Engineer: The target is a group 1 truncated hemoglobin from Pseudorhodoplanes: MRRSLYDSIGGFGTISKIVLSFYGKVLESEDAAPYFADVDMQQLIDHQTKFICSLLGGPASFTDDQIRLAHRSINVTDDAFNHIAALFVEALNDAKLPAADIDAIAKAFEAKRPLIVPR

The starting design is a 64-residue minibinder: MFNFIDLEMSDEEFAKAMQKAFRKFLAKFIEENGDDEEDKEELASDYSKLFNAARRLRRRRRQQ

Backbone model:
């Protein structure tokens, strides 16, 4: 599946645009912004672009262990995760991706919940 | 290195840091995706929204 979804939506170029739109939405949200406000802005955009590329089967640089480590101290709740996921879907819709692609991307994002939300 | 809520950084220093970060992001985008004017305009617009959101966040944090 790696080649089909990443390539089909436009690869790195499309993902870069989505990430920038997503973080604009996140920083406008009082419920989401605190989880991202302490992060180095330059690294945030670069790392999140690579994360989404990896999520969609593109050139991958993040492992599950790296995702866990990056989130270990943030204490993301399920409610916060749900809200952030909704903002991500909004950014996907703004990029005018087909509904089937948005659904597939949203499911891939949801699969990362156990890595992000602590038990 | 800076973050969105680094309140030790002045608003002017923050604006310069954000401009520098955008130039680096844009250079990498062009390297990976080509130098298309429509793409650059769209990215600049999205980045301006991000910058304004970050400014508002910094203002809210100062008032707390």

How does it sit?

Analyst: Every structure and outcome here is a computer prediction, not a measurement. The binder's N-terminal loop runs along target A37 to M41. Its first helix lies against target F12, G13, K17 and I45. Its second covers target L20 through E28 and forms salt bridges with target K17 and E28. Each variant is compared with the best design so far, the parent sequence.

Engineer: Evaluate I5L+F29M: better binder, worse binder, or equivalent?

Analyst: Equivalent, as predicted, so neither substitution is kept. Leucine 5 holds target A37 and D38 as isoleucine does. Binder F29 rests on target G13, S16 and K17, whereas methionine only grazes F12 and G13. A new contact between binder K28 and target F12 may compensate.

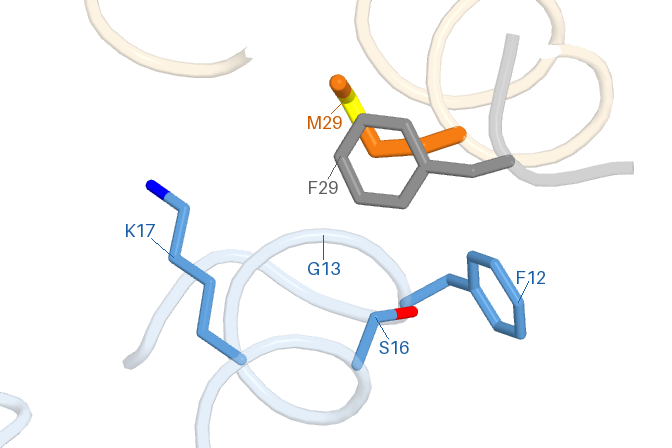
F29M beside target F12, G13, S16 and K17, with the old side chain gray, the new one orange and target residues blue. Here and below, any dashes link polar atoms that lie close in one sampled model; the text goes by what most predictions agree on, which may be fewer bonds.

Engineer: Tell me if L57H+R60P compromises binding.

Analyst: Yes, predicted binding is compromised. In the parent sequence, L57 meets target A33 and R60 brushes target L27 and E30. The variant cannot be placed reliably. Proline may disrupt the second helix, but neither substitution is tested alone.

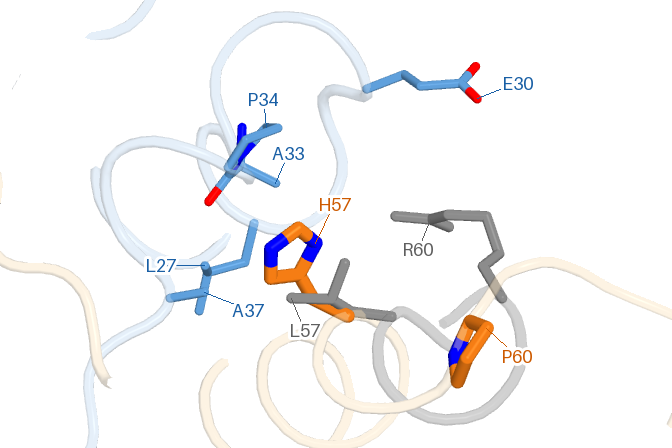
L57H+R60P beside target L27, E30, A33, P34 and A37.

Engineer: Does the E32K variant show enhanced affinity over the parent sequence?

Analyst: Yes, predicted affinity is enhanced, and E32K is kept. Both side chains lie against target F12. Binder K28 now joins them there, and binder A21 reaches target Q42. Reversing the charge may suit this patch, since the target's acidic D46 is nearby.

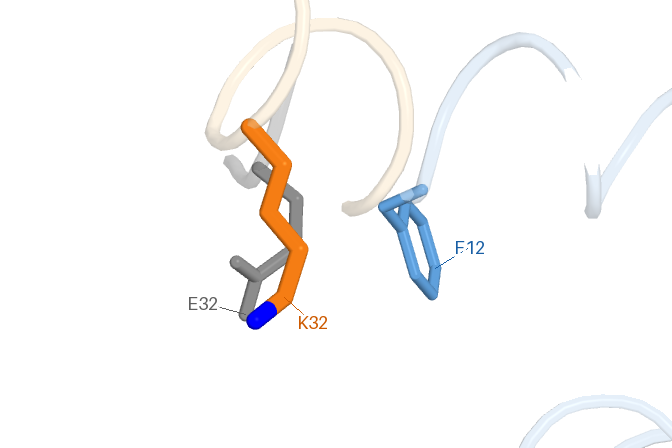
E32K beside target F12.

Engineer: If I introduce I5F+L43V, what happens to binding?

Analyst: Modelled binding decreases. Position 5 moves from target A37 and D38 to F36 and A37, while the shorter valine 43 keeps target K17 but loses L20. The whole binder shifts. Extra bulk in the loop or reduced reach from the helix could be responsible.

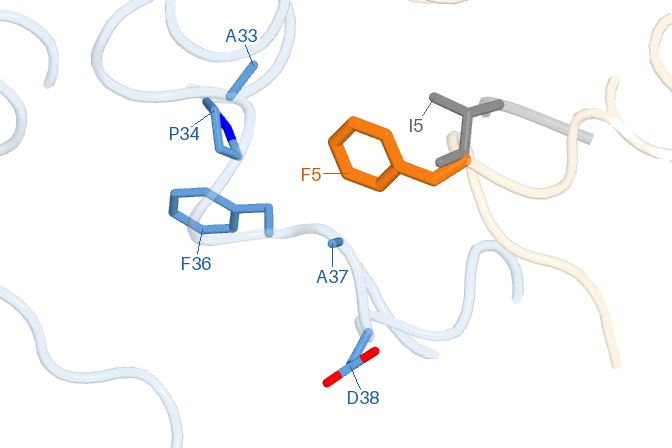
I5F beside target F36, A37 and D38.

Engineer: Is K28M+R56Y a better binder, a worse one, or equivalent?

Analyst: A far worse binder, by prediction, with no dependable pose. Binder K28 touches target F12 and pairs with target D46, while binder R56 pairs with target E28. Neutral replacements cannot form either salt bridge, which plausibly explains the drop.

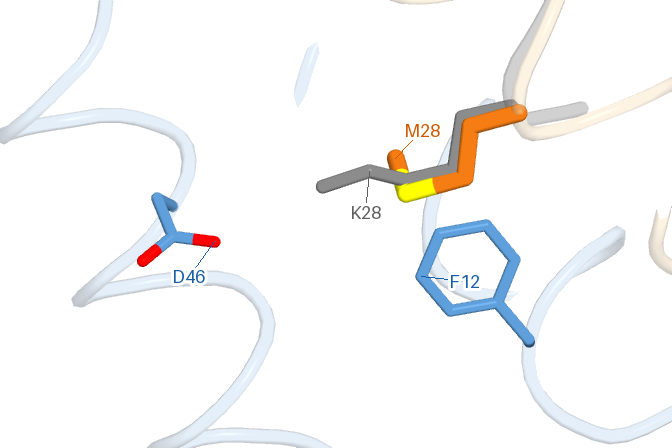
K28M beside target F12 and D46, with the variant laid onto the earlier design's pose.

Engineer: Tell me if I5V+D46K compromises binding.

Analyst: It doesn't; it strengthens predicted binding, and both substitutions carry forward. Valine 5 retains target A37 and D38. Binder position 46 keeps target L20 and, as lysine, also reaches K17, against which binder E42 now packs too. The longer side chain may help, though valine's share is unknown.

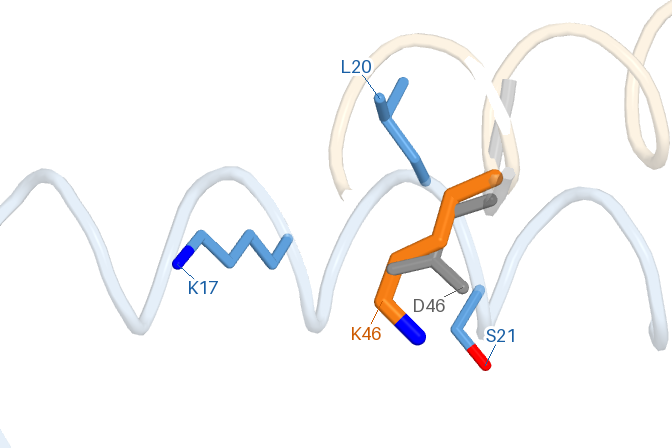
Binder D46K beside target K17, L20 and S21.

Engineer: Does F2V+K32V enhance affinity over the parent sequence?

Analyst: No, computed affinity is diminished. Position 2 keeps its backbone hydrogen bond with target M41, and position 32 stays on target F12. The losses come elsewhere, as binder L43 and Y47 leave target L20, suggesting an indirect effect.

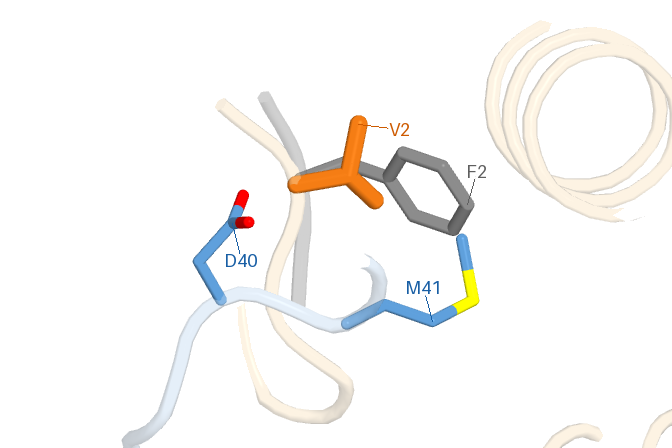
F2V beside target D40 and M41.

Engineer: Suppose K32E goes in alone. What happens to binding?

Analyst: Predicted binding decreases. Glutamate still meets target F12, but binder A21 loses target Q42. This mirrors E32K and supports a preference for lysine here.

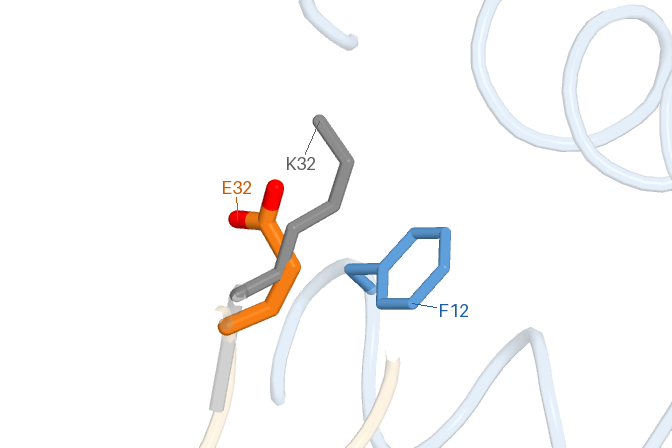
K32E beside target F12.

Engineer: Evaluate K32I+R61A: better, worse, or equivalent?

Analyst: Worse, as modelled. Isoleucine preserves the contact with target F12, but alanine gives up binder R61's salt bridge to target D38, and the binder's loop loses contacts with target D38 and V39. Either lost positive charge might matter.

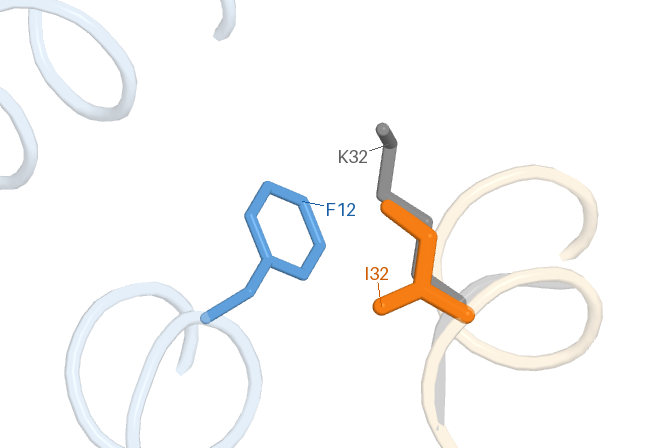
K32I beside target F12.

Engineer: Does F4D+K32L compromise binding?

Analyst: Yes, predicted binding is badly compromised. Binder F4 nestles against target L27, A37 and M41, whereas aspartate finds no lasting partner, and the backbone bond from binder F2 to target M41 disappears. Leucine 32 stays on target F12. A charge facing that hydrophobic patch probably dislodges the loop, though losing lysine may contribute.

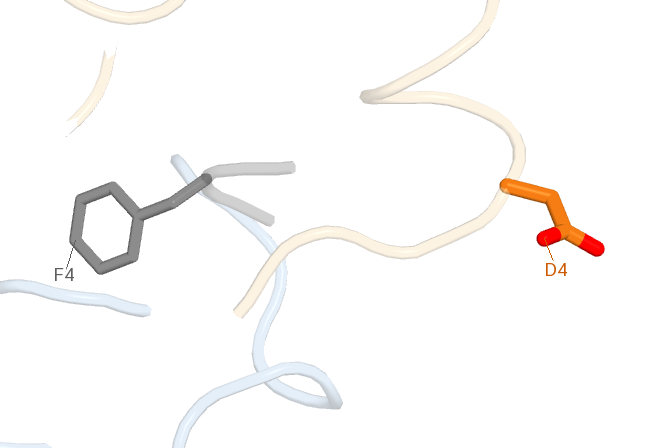
F4D, with the old binder laid onto the new pose and no target residue close enough to draw.

Engineer: Does the F2L+L43F variant show enhanced affinity?

Analyst: Yes, enhanced in the prediction, and it becomes the parent sequence. Leucine 2 preserves the packing and backbone bond with target M41, and phenylalanine 43 covers target K17 and L20 as leucine does. Binder F25 trades target L20 for M41 and Q42, and binder Y47 gains M41. That repacking may be the benefit, but it cannot be assigned to either substitution.

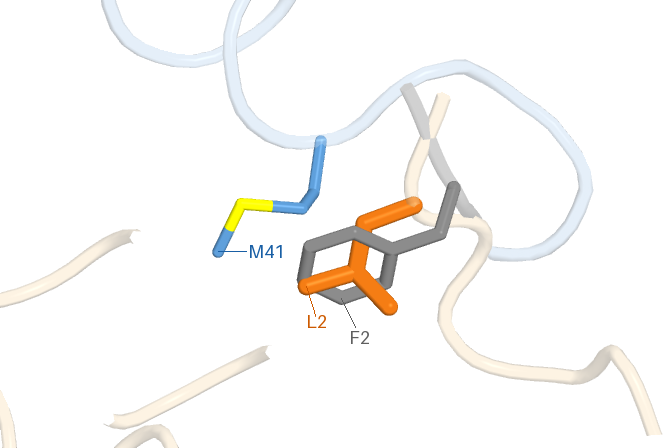
F2L beside target M41.

Engineer: What happens to binding if I introduce M1H+F4V?

Analyst: Computed binding increases, and both are kept. Histidine 1 only skims target D40, which methionine rests against. Valine 4 exchanges phenylalanine's firm contact with target L27 and M41 for light touches on those and on Y23, A37 and V39. It remains hydrophobic, but the contacts don't explain the gain.

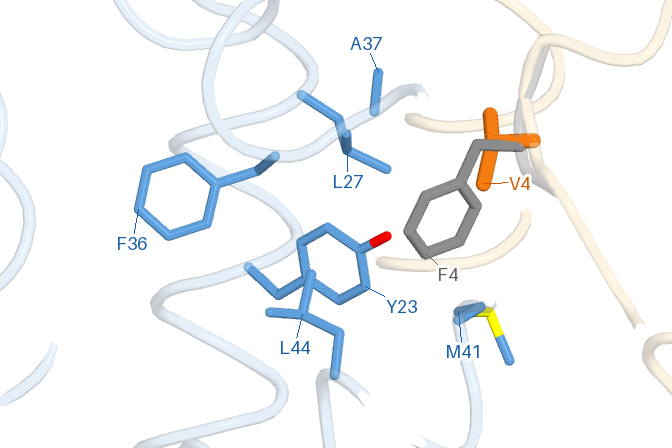
F4V beside target Y23, L27, A37 and M41.

Engineer: Evaluate F29L: better binder, worse binder, or equivalent?

Analyst: A worse binder is predicted. Leucine turns to target F12, leaving G13 and K17. A flat ring may fit better over glycine, although the earlier F29M variant holds level without one, so it doesn't appear essential in every background.

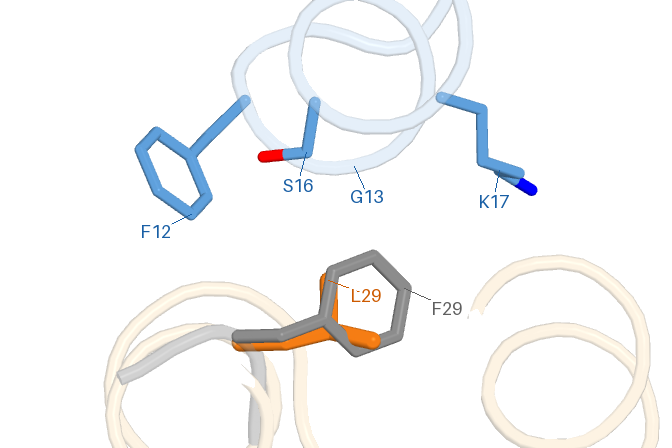
F29L beside target F12, G13, S16 and K17.

Engineer: Tell me if A53N compromises binding.

Analyst: Yes, severely, according to the prediction. Binder A53 fits against target G24 and E28, and with asparagine no reliable pose emerges. Alanine opposite glycine lets helices approach closely, so there is probably no room for a larger, polar side chain.

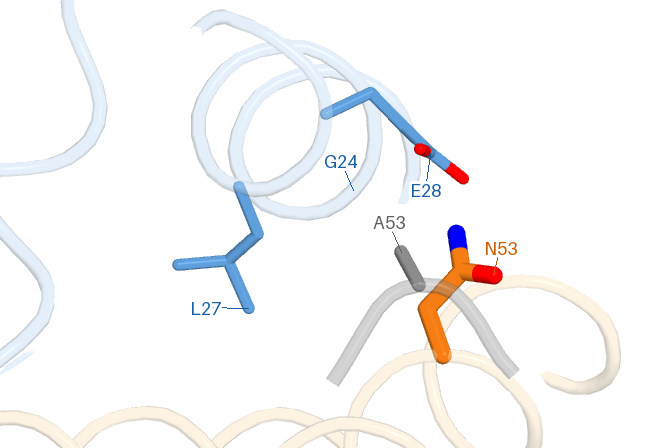
A53N beside target G24, L27 and E28, with the variant laid onto the earlier design's pose.

Engineer: Does K32F+L57W show enhanced affinity over the parent sequence?

Analyst: No, expected affinity is greatly diminished. Position 32 remains on target F12, and tryptophan 57 extends from target L27 to A33 and A37. Meanwhile binder L2 and N3 lose their hydrogen bonds to target D40 and D38. Tryptophan may crowd the loop, and removing lysine may add to the cost.

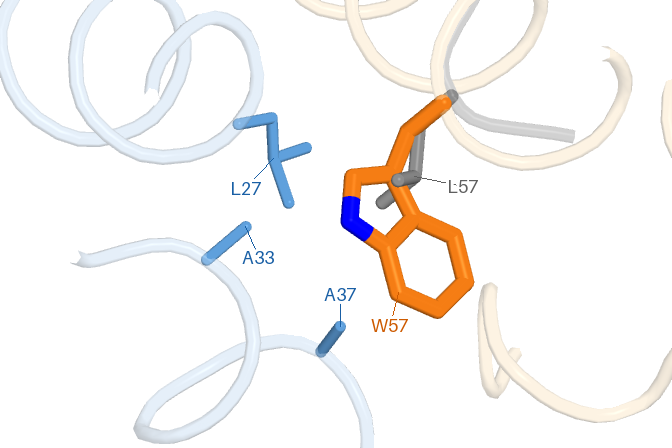
L57W beside target L27, A33 and A37.

Engineer: Suppose I introduce N3F. What happens to binding?

Analyst: Predicted binding stays about level, so the parent sequence stands. Asparagine's hydrogen bond to target D38 gives way to ring contacts along D38, V39 and D40, apparently an even trade.

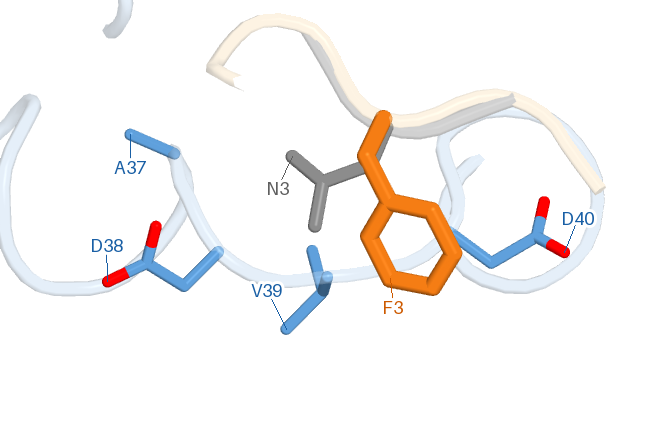
N3F beside target A37, D38, V39 and D40.

Engineer: Which design comes out best overall?

Analyst: The one carrying M1H+F2L+F4V+I5V+E32K+L43F+D46K. It has a confidently modelled interface and is predicted to bind far better than the start: HLNVVDLEMSDEEFAKAMQKAFRKFLAKFIEKNGDDEEDKEEFASKYSKLFNAARRLRRRRRQQ

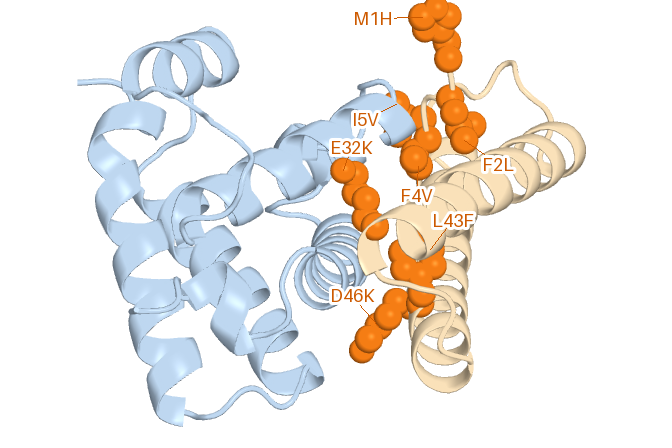
The final complex, with the target pale blue, the binder pale orange and side chains that differ from the start as orange spheres.

Engineer: What does this target want from a binder?

Analyst: The predictions favor a loop whose backbone bonds to target M41 through binder position 2, with modest hydrophobic side chains: leucine at 2 and valine at 4 and 5, though each arrives in a paired substitution. Position 3 accepts asparagine or phenylalanine.

On the binder's helices, they favor phenylalanine at 29 over target G13, phenylalanine at 43 and lysine at 46 around target L20, and a small alanine at 53 opposite target G24. Charges border that core: binder K28 pairs with target D46, binder R56 with target E28, and binder D39 and E42 with target K17. Lysine is preferred at 32, clearly over glutamate and less certainly over hydrophobic residues, which appear only alongside other substitutions.

They disfavor asparagine at 53 and leucine at 29. Paired substitutions also warn against removing salt bridges, placing an acid at 4, putting large rings at 5 or 57, shortening 43, or introducing proline into the second helix.